User: How can a binder grip a helical surface where hydrophobic side chains lie among charged ones, many of them positive? The target is the bacterial small ribosomal subunit protein bS20.

Target sequence: MANYKSAKKRIKVADRNRVQNSLVKSRARTAMKKVVRALGDNSTDLESLTKLAVSELDKAQAKGVLHKNAVARHKSRLMKKVNATAQA

Starting minibinder, 91 residues: DDDDDEDDLEELVELLIKLAKLLKKRKKIPVPIIQLLLKMIRALIRIIDAKKDDDDYEDRRERLKRILERLEVELNRILKKIKEEKEKKKD

The two are predicted to dock like this:
């Protein structure tokens, strides 16, 4: 029973991370669309909306770079483990 | 299936192009907005440079990078023009 609950928890964490990354990208997109609207309407909120868009884009950049580098490192680390096991 | 980073990058670049076009139409261009757009452009260029791979998307990423570099040059030119116009008014 403890192992079953632990396995469910691990699967749930992986799905949460995928959904969270998608939400960060969506927030950046939404924030930039708001800047486009504010620029077209000559809104006085333009500067604050643009600062928000920069913040969300910085978050998306960090998530995107981290995700890509983590996958590449996991692949390389996995291949080294496989090679070491085969030689043993 | 909506986790394709390349489609997200292309949409963000398209939004930056639209923002730059709208900014050029304005009689009064806010310098802080131009500076923030330049930060967005540089962030996207860093994302593209970090993703350099031998995959099917490399040509697409290079095209997006060239667009971003062109926008960066245009926005810097606008900033320089605004600075020169402000210095003329002081005279």
């Amino acid at each position: 029973m403890a192992n079953y609950k632990s396995a469910k928890k691990r699967i749930k964490v992986a799905d949460r991370n995928r959904v969270q990354n998608s939400l960060v990208k969506s927030r950046a997109r939404t924030a930039m669309k708001k800047v486009v609207r504010a620029l077209g309407d000559n809104s006085t909120d333009l500067e604050s909306l643009t600062k928000l868009a920069v913040s969300e884009l910085d978050k998306a950049q960090a998530k995107g770079v981290l995700h890509k580098n983590a996958v590449a490192r996991h692949k390389s680390r996995l291949m080294k483990k496989v090679n070491a096991t085969a030689q043993a | 299936d909506d986790d394709d980073d390349e489609d997200d990058l292309e949409e963000l670049v398209e939004l930056l192009i639209k923002l730059a076009k709208l900014l050029k139409k304005r009689k009064k261009i806010p310098v802080p907005i131009i500076q923030l757009l330049l930060k967005m452009i540089r962030a996207l260029i860093r994302i593209i440079d970090a993703k350099k791979d031998d995959d099917d998307y490399e040509d697409r990423r290079e095209r997006l990078k060239r667009i971003l570099e062109r926008l960066e040059v245009e926005l810097n030119r606008i900033l320089k023009k605004i600075k020169e116009e402000k210095e003329k008014k002081k005279d």

Expert: In general, it has to cover nonpolar surface without burying unpaired charges or crowding like charges together. Every structure here is a computed model of the complex, and every binding outcome is a prediction rather than a measurement. The starting design has no reliable placement on the target. It is the first reference, meaning the best design so far, on which edits are made and against which each variant is judged.

User: What do Glu11Asn and Leu19Tyr do?

Expert: Predicted binding is about the same. Both edits lie in binder helix 1, and the binder still has no convincing pose, so neither is kept.

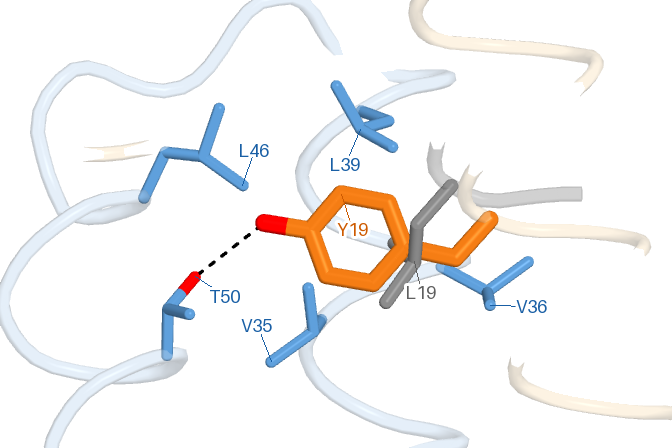
Leu19Tyr is shown with the old side chain in gray, the new one in orange, and target residues including Val35, Val36 and Leu39 in blue. Only one of the repeated predictions is pictured each time, with dashes for its possible hydrogen bonds; a bond that most other predictions lack is treated as absent in the text.

User: And Asp5Asn alone?

Expert: The prediction hardly moves. Removing this charge from helix 1 leaves the placement uncertain, and the reference stands.

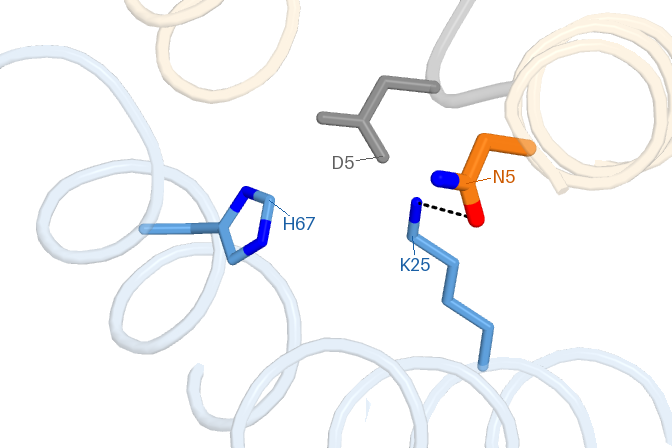
Asp5Asn is shown with target Lys25 and His67.

User: What about Asp3Asn, Arg26Ala and Arg46Leu?

Expert: Again there is no appreciable predicted change. The edits remove charges from helix 1, a loop and helix 2, respectively, but yield no trustworthy contacts to interpret. They are dropped.

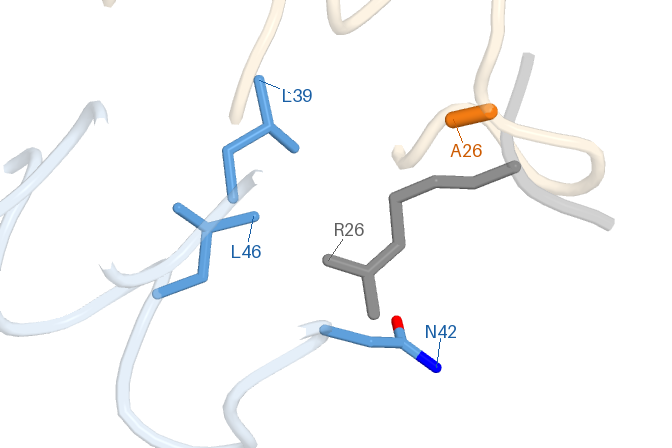
Arg26Ala appears with target Leu39, Asn42 and Leu46.

User: How does Pro32Arg fare?

Expert: This variant is a better predicted binder and becomes the reference. The binder now has a credible pose, in which Arg32 in helix 2 lies against target Glu47 and forms a salt bridge with it, although the positive target Lys51 is close by. The charge pair may help, as may removing a proline, which restricts the backbone. This edit cannot separate the two.

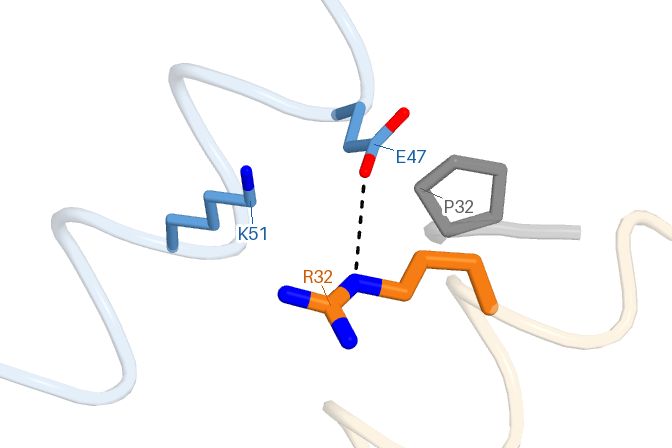
Pro32Arg is shown with target Glu47 and Lys51.

User: What follows from Asp4Glu, Ala43Ile and Asp54Ser?

Expert: They bring a predicted gain, and all carry forward. In helix 2, binder Ala43 touches target Leu57, whereas Ile43 also reaches Asp58 and Gln61. Binder Ile47 loses its contact with target Ala60. Position 4 in helix 1 and loop position 54 make no consistent contact before or after, so the larger nonpolar side chain at 43 is a plausible contributor, though it is not tested alone.

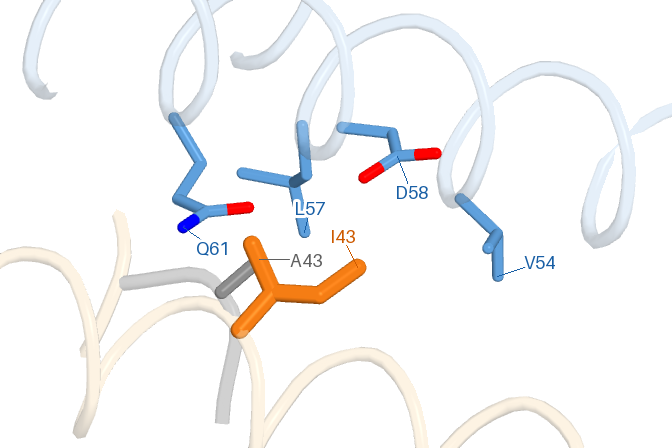
Ala43Ile appears with target Val54, Leu57, Asp58 and Gln61.

User: And Leu12Tyr, Asp55Tyr and Arg77Ala?

Expert: The result is a poorer predicted binder, so the reference stays. In helix 1, binder Tyr12 keeps leucine's contacts with target Ala28, Arg29 and Met32, adds Leu57, and hydrogen-bonds to the backbone of Lys25. Binder positions 55, in a loop, and 77, in helix 3, have no lasting target contact in either design. The contacts do not explain the loss.

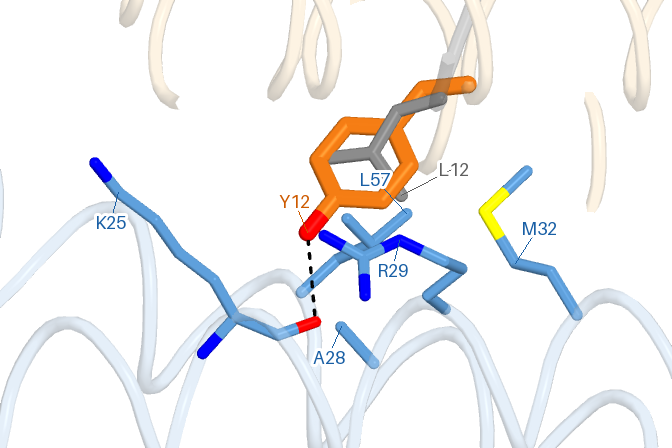
Leu12Tyr is shown with target Lys25, Ala28, Arg29, Met32 and Leu57.

User: What happens with Leu16Pro and Lys39Gly?

Expert: The predicted loss is large, and both are discarded. In the reference, binder Leu16 meets target Met32 and binder Lys39 meets target Val54, while the variant has no dependable pose. Proline interrupts helical hydrogen bonding and glycine loosens the backbone, so helices 1 and 2 may both suffer.

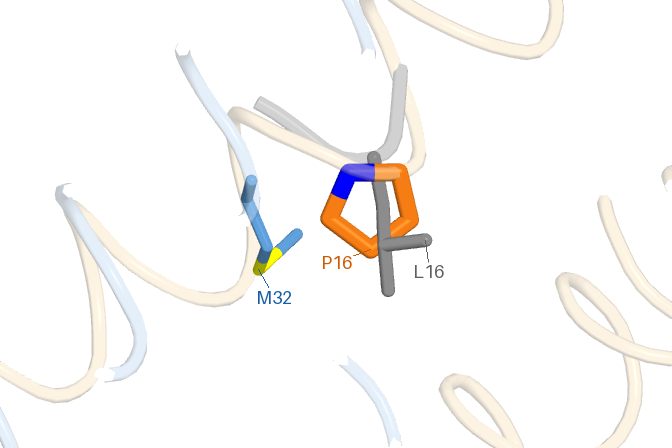
Leu16Pro is drawn with target Met32.

User: How about Glu11Val, Ile43Gln and Ser54Ala?

Expert: This is a far poorer predicted binder and is set aside. It can no longer be placed with confidence. The edits remove binder Glu11, which forms salt bridges with target Arg29 and Lys33, and put a polar amide where binder Ile43 meets target Leu57, Asp58 and Gln61. Either change could be costly. Binder Ser54 has no steady contact to lose.

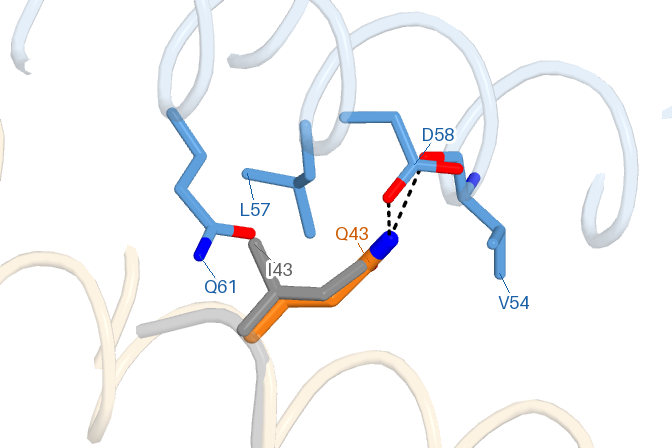
Ile43Gln appears with target Val54, Leu57, Asp58 and Gln61.

User: What do Leu12Tyr, Leu19Met and Ile33Thr give?

Expert: A predicted gain, making this variant the reference. Binder Tyr12 again hydrogen-bonds to the target Lys25 backbone, and extends leucine's contacts to target Leu57 and Leu66. The flexible binder Met19 retains target Val35 and Val36 while adding Met32 and Leu39. In helix 2, binder Thr33 keeps target Leu46 but gives up Glu47, and elsewhere binder Leu15 loses target Arg29. Broader hydrophobic coverage probably helps, but no edit is isolated, and Tyr12 has also appeared in a losing combination.

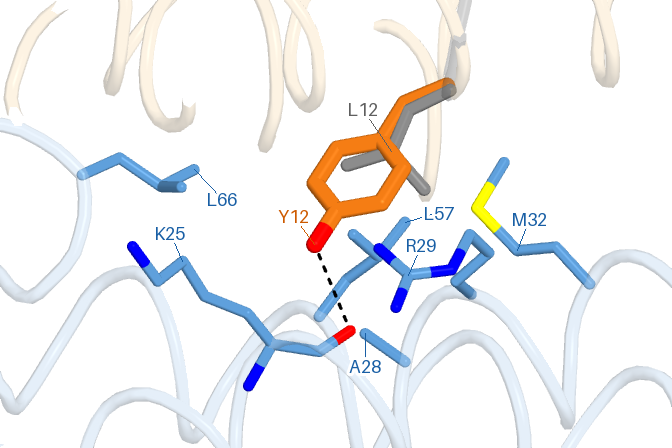
Leu12Tyr is shown with target residues including Lys25, Met32, Leu57 and Leu66.

User: And Asp5Gln with Thr33Tyr?

Expert: They cause a large predicted loss and are not kept. Binder Asp5 forms a salt bridge with target Lys25, whereas Gln5 only grazes target Asn21, Lys25 and His67. Binder Tyr33 reaches beyond target Leu46 to Val35, Leu39 and Thr50, and the binder shifts position. The ring may be too bulky for the earlier fit, and the missing charge pair may add to the cost.

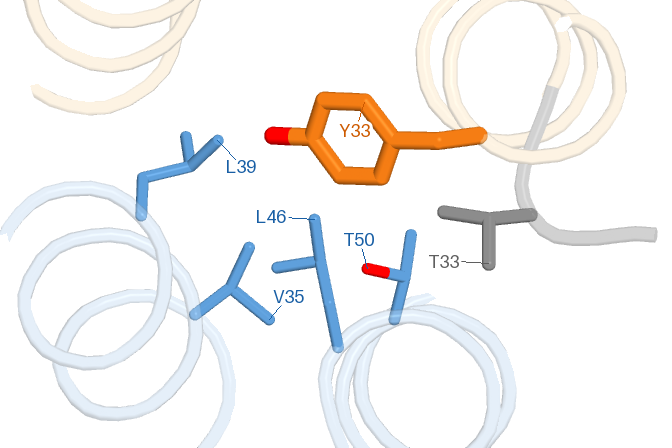
Thr33Tyr appears with target Val35, Leu39, Leu46 and Thr50.

User: What about Asp8Thr and Arg46Asn?

Expert: The pair makes a better predicted binder, which becomes the reference. In helix 1, binder position 8 trades a salt bridge with target Arg29 for packing against Lys25 and Leu66. Binder Arg46 rests on target Gln61, which the shorter Asn46 only brushes. Threonine's methyl group may suit its new neighbors, and removing an arginine may ease repulsion from this basic target.

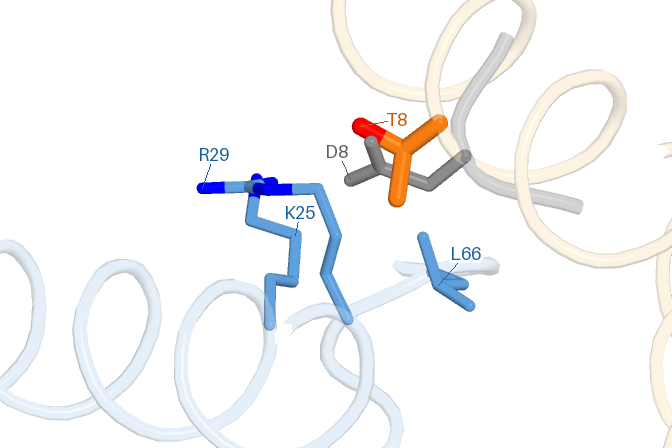
Asp8Thr is shown with target Lys25, Arg29 and Leu66.

User: How do Asp49Asn and Lys89Asp compare?

Expert: Predicted binding is essentially level, and the reference holds. These positions, in helices 2 and 3, have no regular contact with the target before or after.

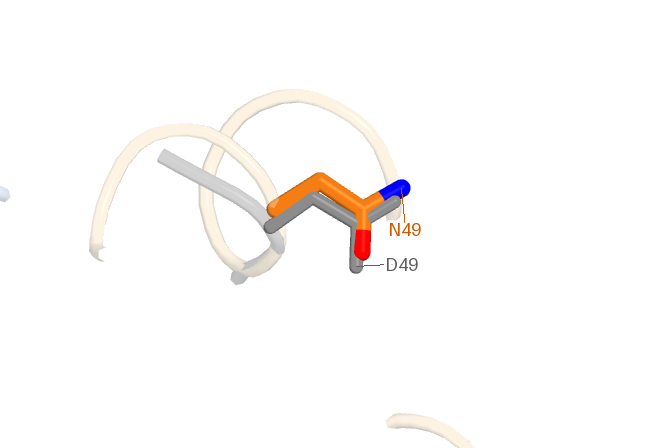
Asp49Asn is shown, with no target residue near enough to draw.

User: What does Leu36Ile do?

Expert: It gives a predicted loss, so leucine stays. In helix 2, binder Leu36 lies against target Thr50, Lys51 and Val54, and isoleucine loses the Lys51 contact. The two side chains are the same size, which suggests that branching nearer the backbone fits this spot less well.

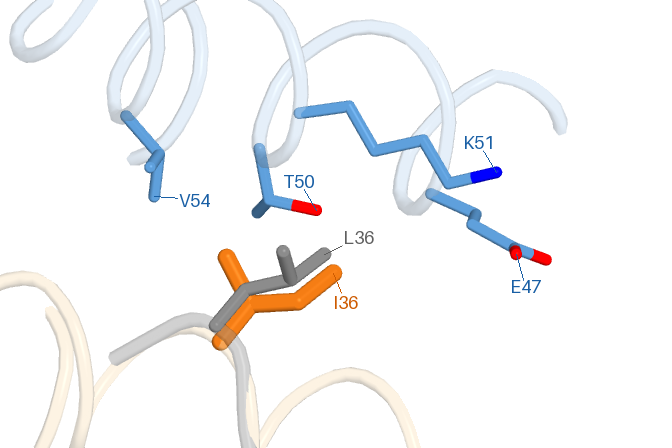
Leu36Ile appears with target Glu47, Thr50, Lys51 and Val54.

User: And Glu11Trp with Ala50Thr?

Expert: That variant is a poorer predicted binder and is dropped. Binder Trp11 still touches target Arg29 but cannot replace glutamate's salt bridge with Lys33. In helix 2, binder Thr50 loses alanine's contact with target His67. Either loss could matter.

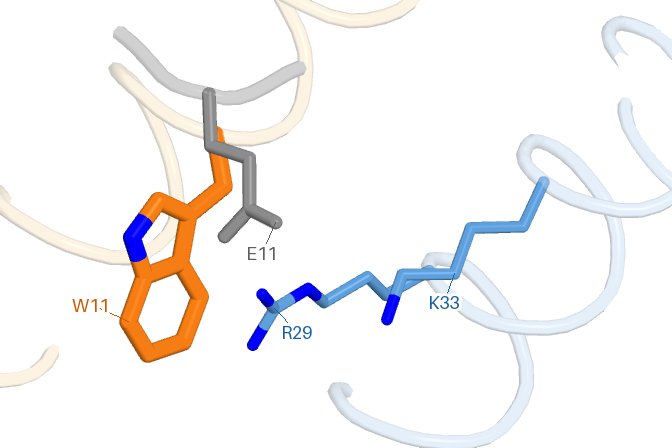
Glu11Trp is shown with target Arg29 and Lys33.

User: What comes of Asp5Asn and Lys39Arg?

Expert: There is a predicted gain, and both enter the reference. Binder Asn5 replaces the salt bridge to target Lys25 with a hydrogen bond, stays against Leu66, and adds a hydrogen bond to the His67 backbone. Binder Arg39 touches target Val54, as lysine does. Binder Leu22 loses target Gly40, and binder Lys51 loses target His67. An amide can donate hydrogen bonds as well as accept them, which may help here. Asp5Asn changes little in the starting design, so any benefit presumably depends on the other edits.

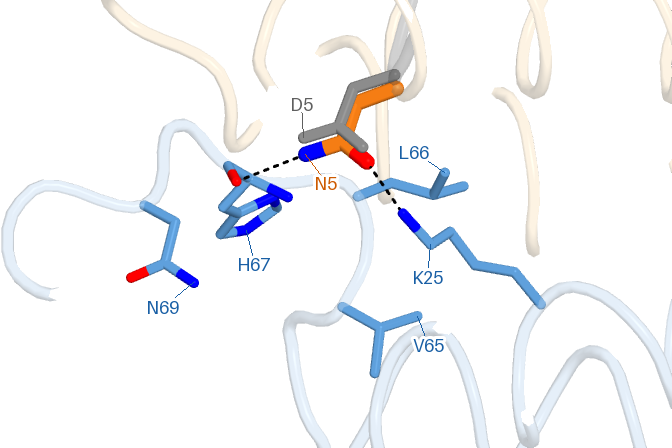
Asp5Asn appears with target residues including Lys25, Leu66 and His67.

User: How about Glu4Leu and Leu44Ile?

Expert: They produce a predicted loss and are not retained. Binder Glu4 only skims target Lys25, whereas Leu4 settles against it and Ala60. In helix 2, binder Ile44 firms up a marginal contact with target Leu57. The binder's Asp3 backbone also gains a hydrogen bond to target Lys25, and binder Leu16 meets target Met32. However, binder Asp2 leaves target Lys68, and binder Asn5 loses its hold on target Lys25 and Leu66. Those losses may outweigh the added contacts.

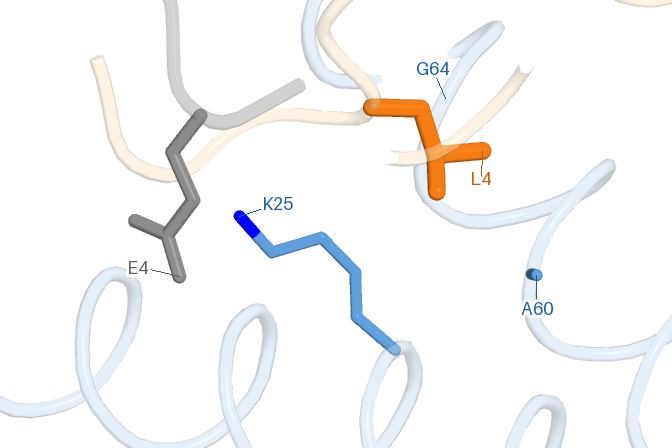
Glu4Leu is shown with target Lys25, Ala60 and Gly64.

User: And Asn5Thr with Glu11Lys?

Expert: The variant is a poorer predicted binder, leaving the reference in place. Binder Thr5 keeps the contacts with target Lys25 and Leu66 but lacks the hydrogen bond to the His67 backbone. Binder Lys11 still touches target Arg29, but the salt bridges to Arg29 and Lys33 disappear, and the reversed charge probably repels both. Binder Leu16 gains contact with target Met32, apparently without compensating.

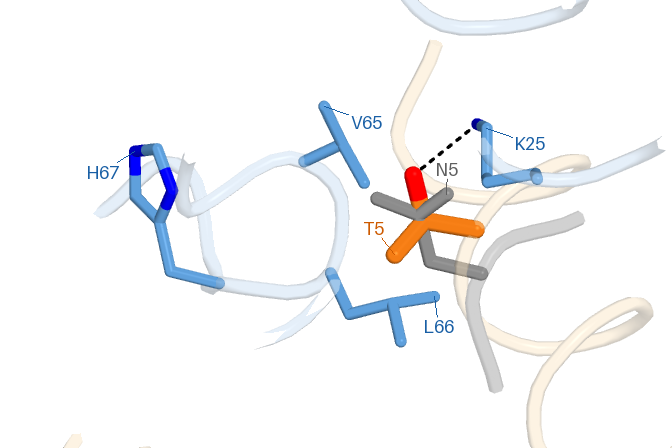
Asn5Thr appears with target Lys25, Val65, Leu66 and His67.

User: Which design is best overall, and what does this target want?

Expert: The reference reached with Asp5Asn and Lys39Arg is best, a far better predicted binder than the start, with a confidently modeled interface. It also carries Asp4Glu, Asp8Thr, Leu12Tyr, Leu19Met, Pro32Arg, Ile33Thr, Ala43Ile, Arg46Asn and Asp54Ser.

Final sequence: DDDENEDTLEEYVELLIKMAKLLKKRKKIPVRTIQLLLRMIRILINIIDAKKDSDDYEDRRERLKRILERLEVELNRILKKIKEEKEKKKD

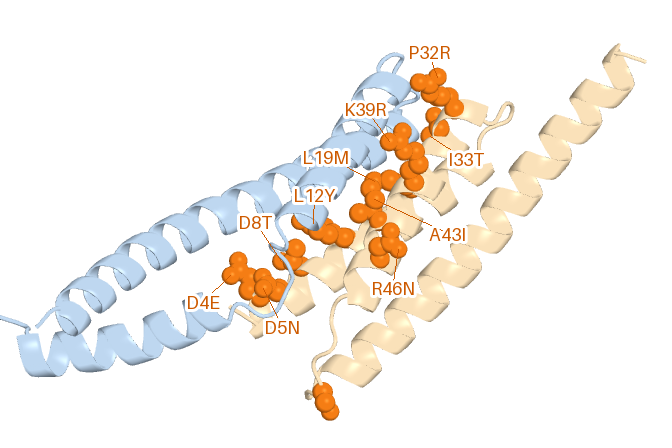
The final complex shows the target in pale blue and the binder in pale orange, with side chains that differ from the start as orange spheres.

The predictions favor a largely nonpolar face built from two binder helices. On helix 1, Tyr12, Leu15, Met19, Leu22 and Leu23 cover the target surface around Ala28, Met32, Val36 and Leu39. On helix 2, Leu36, Met40, Ile43 and Ile47 follow target Thr50, Val54, Leu57 and Gln61. Compact threonines fit at binder positions 8 and 33.

Around that face, they favor matched polar partners: an acid at binder position 11 for target Arg29 and Lys33, arginine at 32 for target Glu47, and a short amide at 5 for target Lys25 and the His67 backbone.

They disfavor isoleucine at binder position 36. From combined edits, they also caution against helix breakers at 16 and 39, a bulky ring at 33, a polar residue at 43, and losing the acid at 11. Extra contacts alone do not ensure a predicted gain, especially when existing ones are disturbed.